The target was an Fe-S oxidoreductase from Planctomycetota, possibly a single domain of it.

Target sequence: MVGGCEESKRIRRKELRKVAEIYDWIDQQLASHGNLAGQCDACGRCCDFDTYDHRLYVTGPELMYLAAGLNVEKLRPMPSGRCPYNIDGKCSVYEYRFAGCRIFCCKGDVDFQSRLSEAVLKKLKSLCTELGIPYLYRDLASALNELSIG

Starting nanobody, numbered sequentially along the chain: DVQLVESGGGLVQPGGSLRLSCAASGFTFRLAGMGWFRQAPGKEREFIGAILAVYGSTYYAVSEKGRFTISRDNSKNTLYLQMNSLRPEDTAVYYCAAGKREPTDFDEPENYDYWGQGTLVTVSS

Backbone model:
């Protein structure tokens, strides 16, 4: 029965710290496998999901990391297949990019990116199980348009 | 401009119920974490409860366990505080608050950047 506000705050701080650790781990994997990771031109085209006919999937902890780091006046719904944070071809929330955005490079090796994505999702799911928080795996548009289900 | 406007306060007898509303504008309401606080004369602002955006989770001060309920109606951009079994000790000005960011230290007033003007609740015989 011990819990309440202090335990919940500890869980949130741990969640944010572990997400940051997972993102750092992604960066280390990309650096260690530069020949497979590819070189991004920062052109912004992959953020137009309608044009590339695919969807970005995100989890609850990734959304919490974004929401905890981004000013509320800059949070945006996603009414189209284009990421609302792509401003003039550049990511306006670069420091808080989702795991999929960190891993994907159109010039990178598809099998490497797939395996790295699977490893990251396992880490995120384990985090959710450990902390007793919702995984909430769903496409970006659904996530941004339905953040609160209160 | 972000605005928060509380309403629904008033005089109520001990044991009664009251629902406070907080009308919000100037941000995407469903994406913001929000909280309720109160301040009695001569006391510091006291945390009542919070509702986070990402998980929709609600948290309550231990002292308020079971008597108060936070909810939101995204179609009306309105946060609610339902208060039951009111006591004279609940007499205070009640404030709603929103953070610039999801407030991970949600029970600290310093983590909220936008505040309403407050609505007075008086619990008296």
């Amino acid at each position: 029965m011990v819990g309440g506000c202090e335990e919940s705050k500890r869980i949130r701080r741990k969640e944010l710290r572990k997400v940051a650790e997972i993102y750092d781990w992604i960066d280390q994997q990309l650096a260690s496998h530069g020949n497979l990771a590819g070189q991004c031109d920062a052109c912004g085209r992959c953020c137009d999901f309608d044009t590339y006919d695919h969807r970005l999937y995100v989890t609850g902890p990734e959304l919490m990391y974004l929401a905890a780091g981004l000013n509320v006046e800059k949070l945006r719904p996603m009414p189209s297949g284009r990421c609302p944070y792509n401003i003039d071809g550049k990511c306006s929330v670069y420091e808080y990019r989702f795991a999929g955005c960190r891993i994907f490079c159109c010039k990178g090796d598809v099998d490497f990116q797939s395996r790295l994505s699977e490893a990251v999702l396992k880490k995120l799911k384990s985090l959710c199980t450990e902390l007793g928080i919702p995984y909430l795996y769903r496409d970006l548009a659904s996530a941004l348009n339905e953040l609160s289900i209160g | 401009d972000v605005q928060l406007v509380e309403s629904g306060g008033g005089l109520v007898q001990p044991g009664g119920s009251l629902r406070l509303s907080c009308a919000a504008s100037g941000f995407t309401f469903r994406l913001a974490g929000m909280g309720w606080f109160r301040q009695a004369p001569g006391k510091e602002r006291e945390f009542i409860g919070a509702i986070l955006a990402v998980y929709g989770s609600t948290y309550y001060a231990v002292s308020e366990k079971g008597r108060f309920t936070i909810s939101r109606d995204n179609s009306k951009n309105t946060l609610y505080l339902q208060m039951n079994s009111l006591r004279p000790e609940d007499t205070a000005v009640y404030y709603c608050a929103a953070g610039k960011r999801e407030p991970t230290d949600f029970d600290e007033p310093e983590n909220y950047d936008y505040w309403g003007q407050g609505t007075l609740v008086t619990v008296s015989s």

All structures and binding effects described here were predicted, not measured, and may be mistaken.

## Mutant 1: A53L

The substitution A53L enlarged a residue in the binder's CDR2 whose backbone had hydrogen-bonded to that of target Ser148. By the model, the mutant was more likely to bind, and it became the parent sequence. Leu53 gave up the hydrogen bond and rested against target Leu147. The new nonpolar contact probably outweighed both that loss and the loss of CDR1 contacts with target Leu75, Arg76 and Asn145.

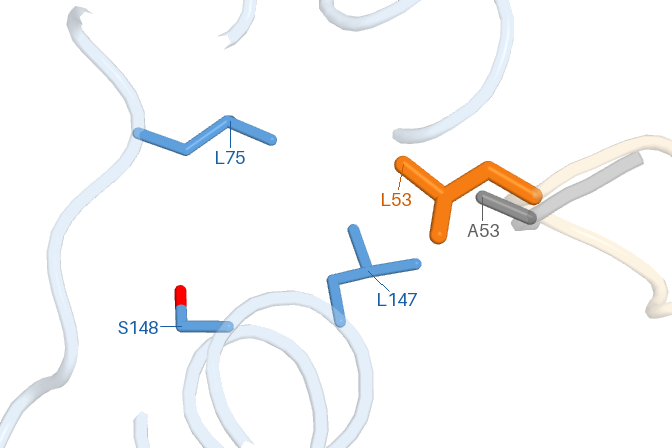
A53L beside target Leu75, Leu147 and Ser148, with the old side chain gray, the new one orange and target residues blue. These views use one predicted model apiece and draw its polar contacts as dashes; a bond that most other predictions lack is treated as absent in the text.

## Mutant 2: L31F

In CDR1, L31F replaced a leucine that now only grazed target Val72. The predicted chance of binding was essentially unchanged, so the parent sequence was kept. Phe31 reached target Leu75, Arg76, Pro77, Leu147 and Ser148, but binder Tyr59 lost its hydrogen bond to target Arg12, and binder Glu102 left target Met64. The gains and losses may have cancelled.

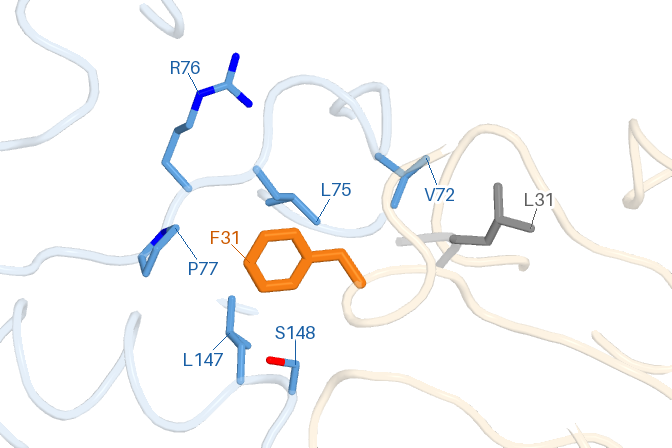
L31F near target Val72, Leu75, Arg76, Pro77 and Leu147, with the old binder laid onto the new pose.

## Mutant 3: E102I

E102I altered a CDR3 glutamate that lay against target Met64 and Ala67 and shared a backbone hydrogen bond with the latter. The model judged this mutant far less likely to bind. It could not be placed reliably on the target, so no new contacts explained the result. Isoleucine might seem suited to such nonpolar neighbors, but its branch near the backbone may have disturbed the loop.

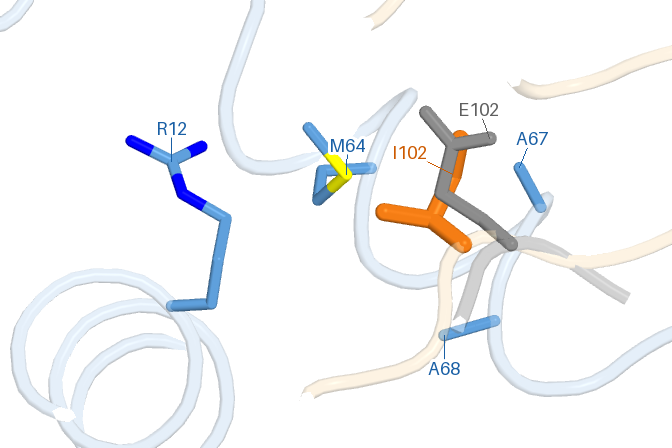
E102I with target Arg12, Met64, Ala67 and Ala68.

## Mutant 4: F106V

The ring of binder Phe106 covered Cys5, Ser8 and Lys9 on a target helix, and F106V exchanged it for a short aliphatic group. Binding became less likely in the model. Val106 only brushed target Cys5, Lys9 and Arg12, suggesting that this position needed reach as well as hydrophobicity.

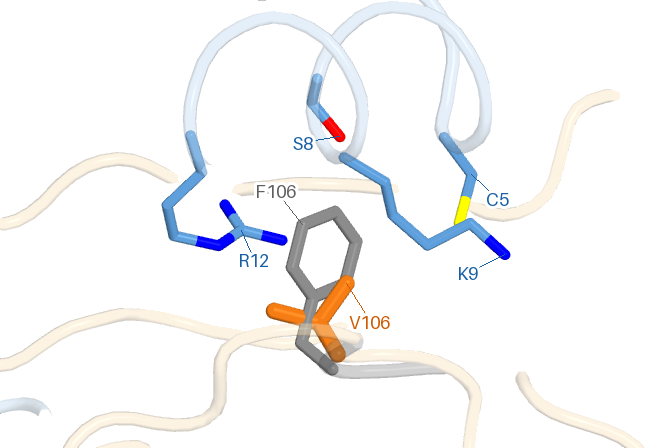
F106V with target Cys5, Ser8, Lys9 and Arg12.

## Mutant 5: K100M

K100M removed the charge from a CDR3 residue joined to target Val72 by a hydrogen bond between backbones. The mutant was predicted to be about as likely to bind as the parent sequence and was not adopted. Met100 kept that bond and added contact with target Asn71. The exchange was probably tolerated because the existing bond did not involve the side chain.

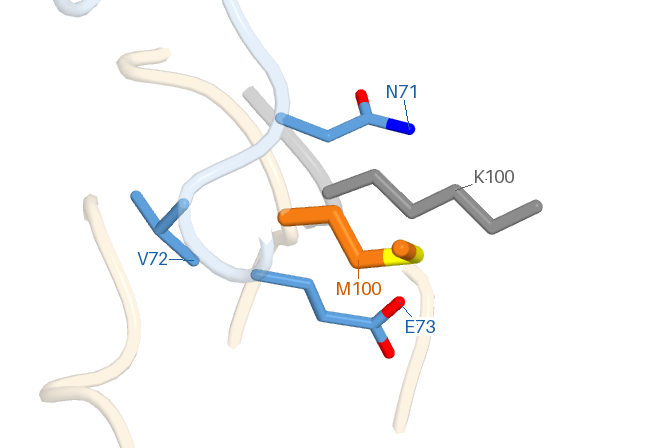
K100M with target Asn71, Val72 and Glu73.

## Mutant 6: Y55W and T104E

This mutant combined Y55W in CDR2 with T104E in CDR3. Binder Tyr55 had sat among target Glu15, Gly60, Met64, Pro134 and Leu136, hydrogen-bonding to Glu15 and the Gly60 backbone, while binder Thr104 had touched target Arg12, Arg13 and Leu16. Together, the substitutions made binding much less likely by the model, and no dependable complex emerged. Tryptophan is bulkier than tyrosine and lacks its hydroxyl, so it may have fitted poorly, but its effect could not be separated from that of the glutamate.

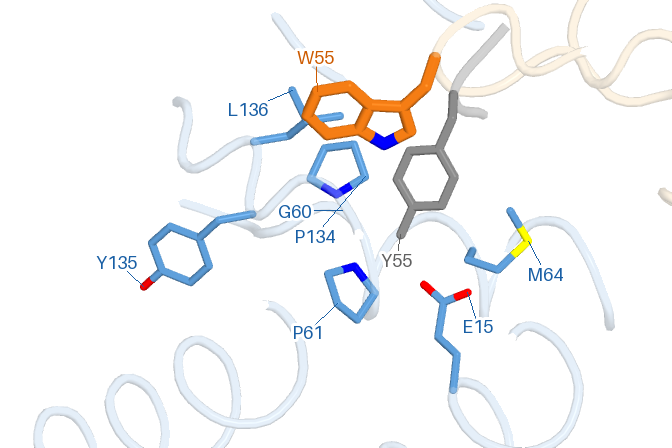
Y55W laid onto the earlier design's pose, near target Glu15, Gly60, Met64, Pro134 and Leu136.

## Mutant 7: F106Y and D107R

F106Y and D107R changed adjacent CDR3 residues. Binder Phe106 had contacted target Cys5, Ser8 and Lys9, and binder Asp107 had formed a salt bridge with Lys9 despite lying near the like charge of target Glu6. The model found the double mutant far less likely to bind and gave it no trustworthy placement. Arginine might have complemented target Glu6, but it would also be expected to repel Lys9. The added hydroxyl at binder position 106 could have contributed too.

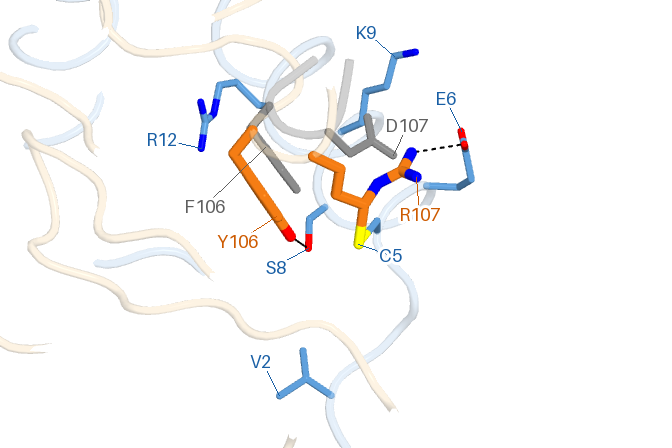
F106Y and D107R with target Cys5, Glu6, Ser8, Lys9 and Arg12.

## Mutant 8: R30Y and G56R

R30Y in CDR1 was paired with G56R in CDR2. Binder Arg30 had touched target Leu147 and Ser148 and hydrogen-bonded to the Leu147 backbone, whereas binder Gly56 had no consistent partner. The pair raised the modelled likelihood of binding, and both joined A53L in the parent sequence.

Tyr30 spread across target Leu75, Arg76, Pro77, Leu147 and Ser148 and hydrogen-bonded to the backbone of Leu144. Binder Arg56 bonded to the target backbone at Glu146 and Ile149. An aromatic ring plausibly suited the leucine and proline surface, and arginine is a good donor to exposed carbonyls, but this comparison could not divide the credit.

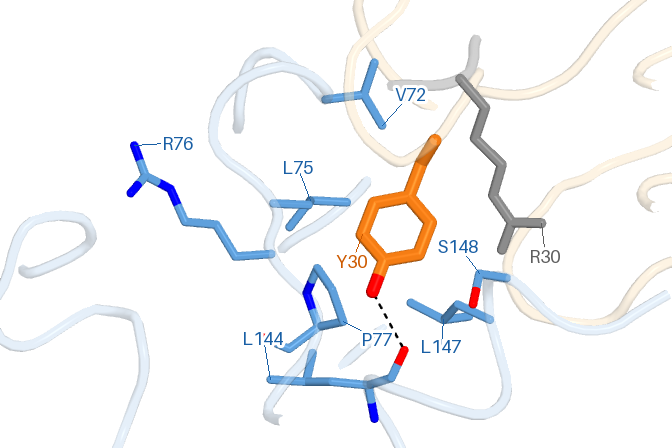
R30Y with target Leu75, Arg76, Pro77, Leu144, Leu147 and Ser148.

## Mutant 9: K100E

K100E reversed the charge of binder Lys100, whose backbone was still bonded to that of target Val72. This mutant was far more likely to bind, according to the model, and became the new parent sequence. In place of the old bond, Glu100 formed a salt bridge with target Lys74. Binder Phe29 also shifted onto that lysine, while binder Tyr30 and Asn74 gained hydrogen bonds to the backbones of target Leu75 and Leu147, respectively. Since neutral methionine had made little difference earlier, the benefit probably came from adding a negative charge more than from removing a positive one.

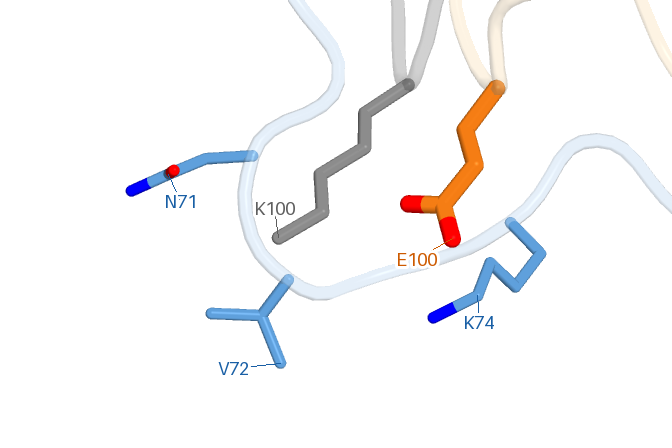
K100E with target Asn71, Val72 and Lys74.

## Mutant 10: Y30R and E100K

Y30R and E100K restored two starting residues, removing the ring lodged among target Leu75, Pro77 and Leu147 and the acid paired with target Lys74. The predicted likelihood of binding fell sharply. Binder Arg30 reached only target Leu147 and Ser148, and binder Lys100 returned to the backbone of target Val72 without a salt bridge. Both losses probably mattered, in unknown proportions.

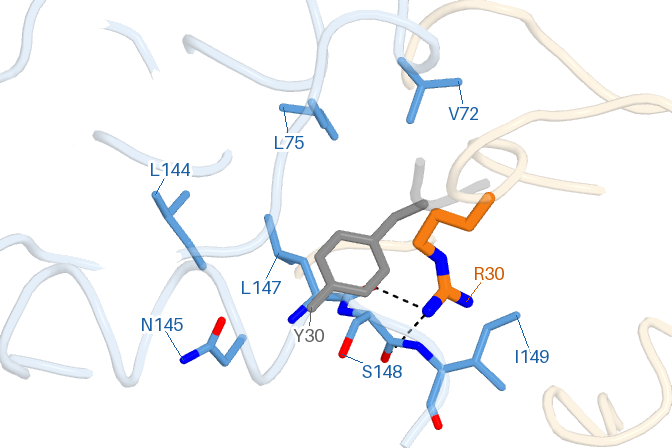
Y30R with target Val72, Leu75, Leu144, Leu147 and Ser148.

## Mutant 11: Y30R and L53A

Here Y30R was combined with L53A. Binder Tyr30 and Leu53 had both leaned on target Leu147, with the tyrosine also extending to target Leu75, Arg76 and Pro77. By the model, the mutant was much less likely to bind. Its position on the target was too uncertain to assign contacts. Removing both nonpolar partners of Leu147 may have unseated this side of the interface, even with binder Arg56 and Glu100 still present.

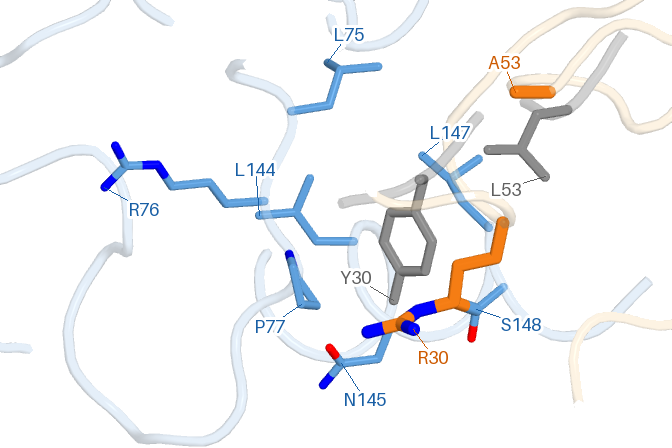
Y30R and L53A with target Leu75, Arg76, Pro77, Leu144 and Leu147.

## Mutant 12: R101L

In CDR3, R101L replaced an arginine that hydrogen-bonded to the backbone of target Leu70. Binding was computed to be far less likely, and the model settled on no convincing arrangement. A leucine side chain cannot donate a hydrogen bond, which offered one explanation, although a change in loop shape or charge was also possible.

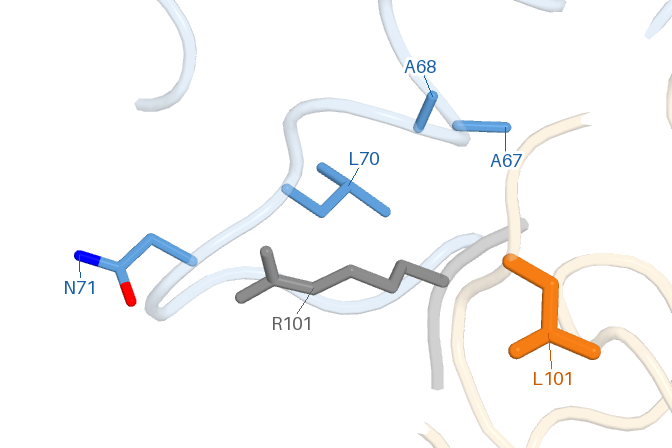
R101L laid onto the earlier design's pose, near target Ala67, Ala68, Leu70 and Asn71.

## Mutant 13: T104L

T104L put a larger, nonpolar side chain where binder Thr104 met target Arg12 and Arg13. The model rated binding neither more nor less likely to any clear degree, and the parent sequence stood. Leu104 stayed against target Arg12 and traded Arg13 for Leu16, apparently an even exchange. The threonine hydroxyl therefore seemed dispensable.

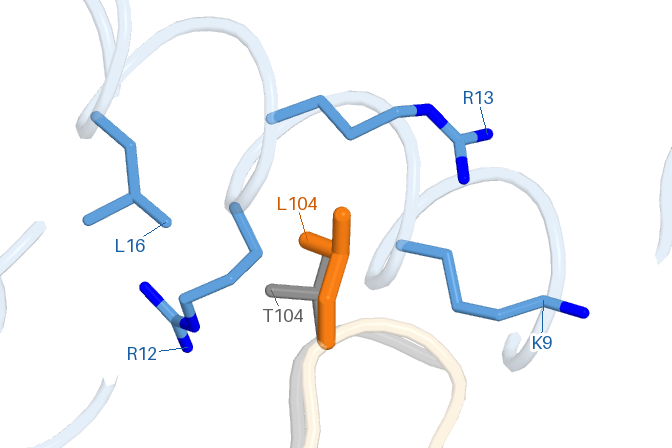
T104L with target Lys9, Arg12, Arg13 and Leu16.

## Mutant 14: S57W

Binder Ser57 in CDR2 made only glancing contact with target Arg12, and S57W introduced a large ring there. The resulting mutant was less likely to bind in the model. Trp57 lay against target Ile133 and Pro134, and binder Tyr55 also gained contact with Ile133. These additions did not explain the decline, but they showed that a more extensive interface was not necessarily a more favorable one.

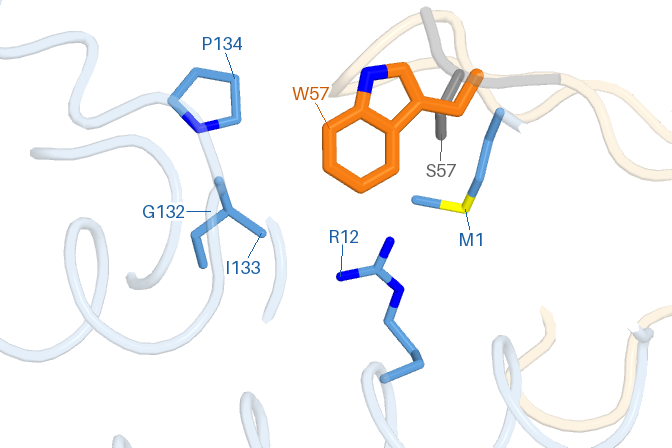
S57W with target Arg12, Gly132, Ile133 and Pro134.

## Mutant 15: Y30R

Y30R was next made alone. Binder Tyr30 had bridged the target segment from Leu75 to Pro77 and the helix bearing Leu144, Leu147 and Ser148, with hydrogen bonds to the backbone of each. This substitution was enough to make binding far less likely by the model. Arg30 retained only contact with target Ser148. Because binder Arg56 remained, the comparison isolated the value of the tyrosine, which probably lay in engaging both stretches of the target at once.

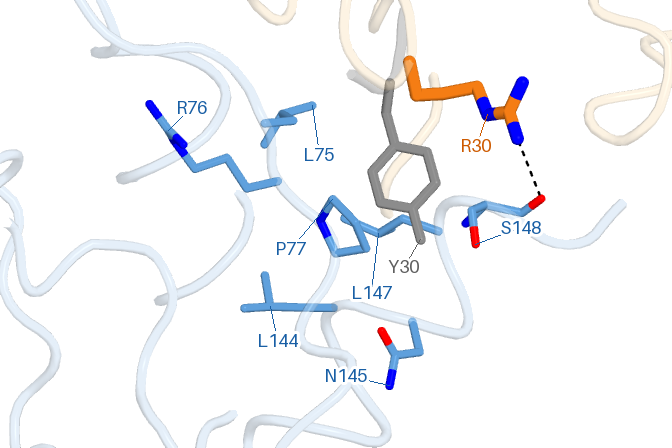
Y30R with target Leu75, Arg76, Pro77, Leu144, Leu147 and Ser148.

## Mutant 16: Y55H and T104Y

Y55H and T104Y were introduced together. Binder Tyr55 had occupied the site lined by target Arg12, Glu15, Gly60, Met64, Pro134 and Leu136, and binder Thr104 had adjoined target Arg12 and Arg13. The modelled chance of binding dropped steeply. His55 kept a hydrogen bond to target Glu15 and still touched Gly60 and Met64, but lost the rest, including the bond to the Gly60 backbone. Tyr104 met target Leu16 and Ala68. Histidine may have underfilled its site, although the bulk at position 104 could also have shifted the binder.

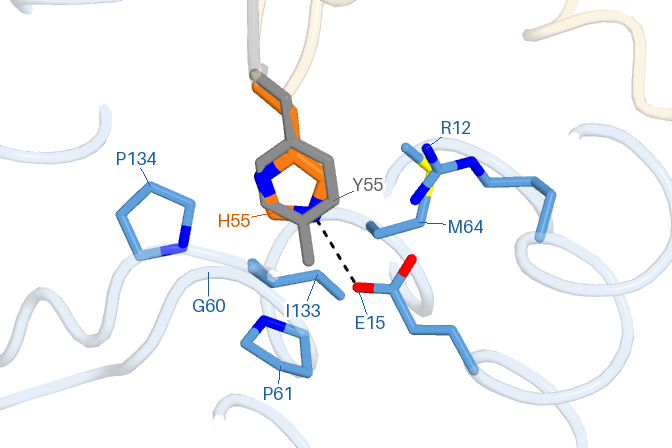
Y55H with target Arg12, Glu15, Gly60, Met64 and Pro134.

## Mutant 17: Y55Q

Y55Q changed only the binder tyrosine that bonded to target Glu15 and Gly60 and nestled against Met64, Pro134 and Leu136. The model considered this mutant much less likely to bind. Gln55 lost those interactions and made just a hydrogen bond to target Arg12, and a new salt bridge from binder Glu102 to that arginine did not compensate. A flexible amide apparently could not replace a ring that filled the site while positioning a hydroxyl.

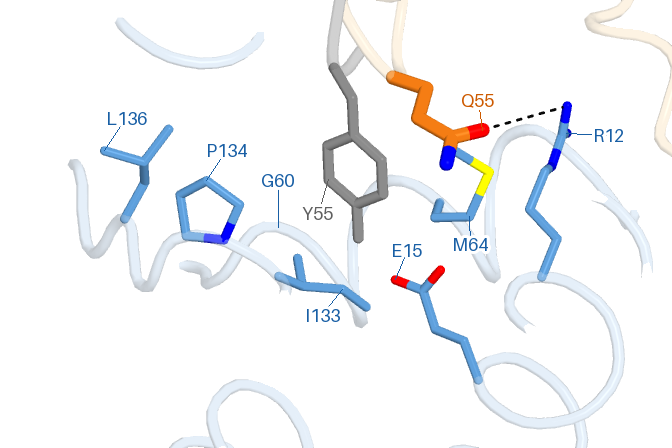
Y55Q with target Arg12, Glu15, Gly60, Met64, Pro134 and Leu136.

## Mutant 18: Y59L

Y59L replaced a CDR2 tyrosine that touched target Ser8 and hydrogen-bonded to target Arg12. Binding was predicted to be less likely, and the parent sequence was retained. Leu59 scarcely reached Ser8 and made no bond to Arg12, suggesting that this polar helix face favored a longer side chain with a polar tip.

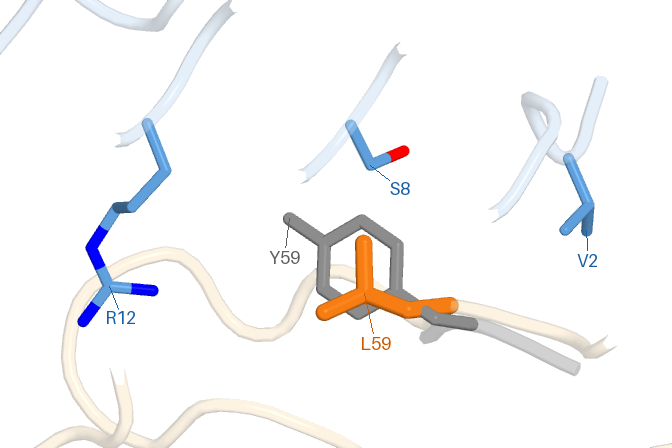
Y59L with target Val2, Ser8 and Arg12.

## The resulting design

The best design was mutant 9, which carried R30Y, A53L, G56R and K100E. By the model, it was far more likely to bind than the starting nanobody, and its interface was predicted with confidence.

Final sequence: DVQLVESGGGLVQPGGSLRLSCAASGFTFYLAGMGWFRQAPGKEREFIGAILLVYRSTYYAVSEKGRFTISRDNSKNTLYLQMNSLRPEDTAVYYCAAGEREPTDFDEPENYDYWGQGTLVTVSS

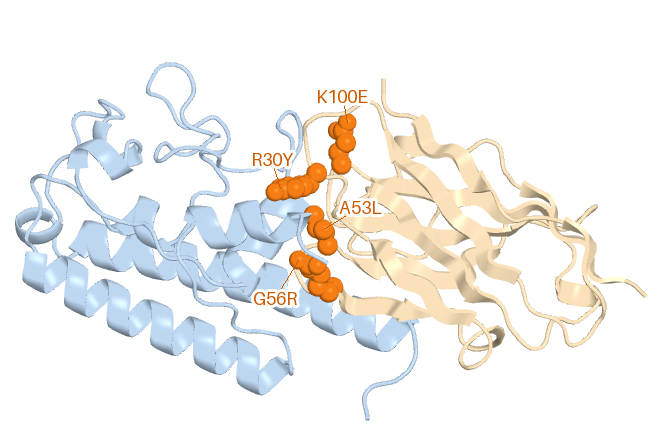
The final complex, with the target pale blue, the binder pale orange and the side chains that differ from the start as orange spheres.

The predictions favored a binder anchored by tyrosines at positions 30 and 55, each combining nonpolar packing with hydrogen bonds, and by an acid at position 100 facing target Lys74. They also favored Leu53 against target Leu147, Tyr59 within reach of target Arg12, and the Phe106 ring over target Cys5, Ser8 and Lys9. Binder Arg56 and Asp107 made plausible polar contacts, but neither was tested alone. Position 104 accepted threonine or leucine, and position 31, in an earlier parent sequence, leucine or phenylalanine.

The changes to avoid, by the same predictions, were replacing the anchoring tyrosines, exchanging the rings at binder positions 59 and 106 for smaller aliphatic groups, putting branched hydrophobic residues in place of Arg101 or Glu102, and adding tryptophan's bulk at position 57.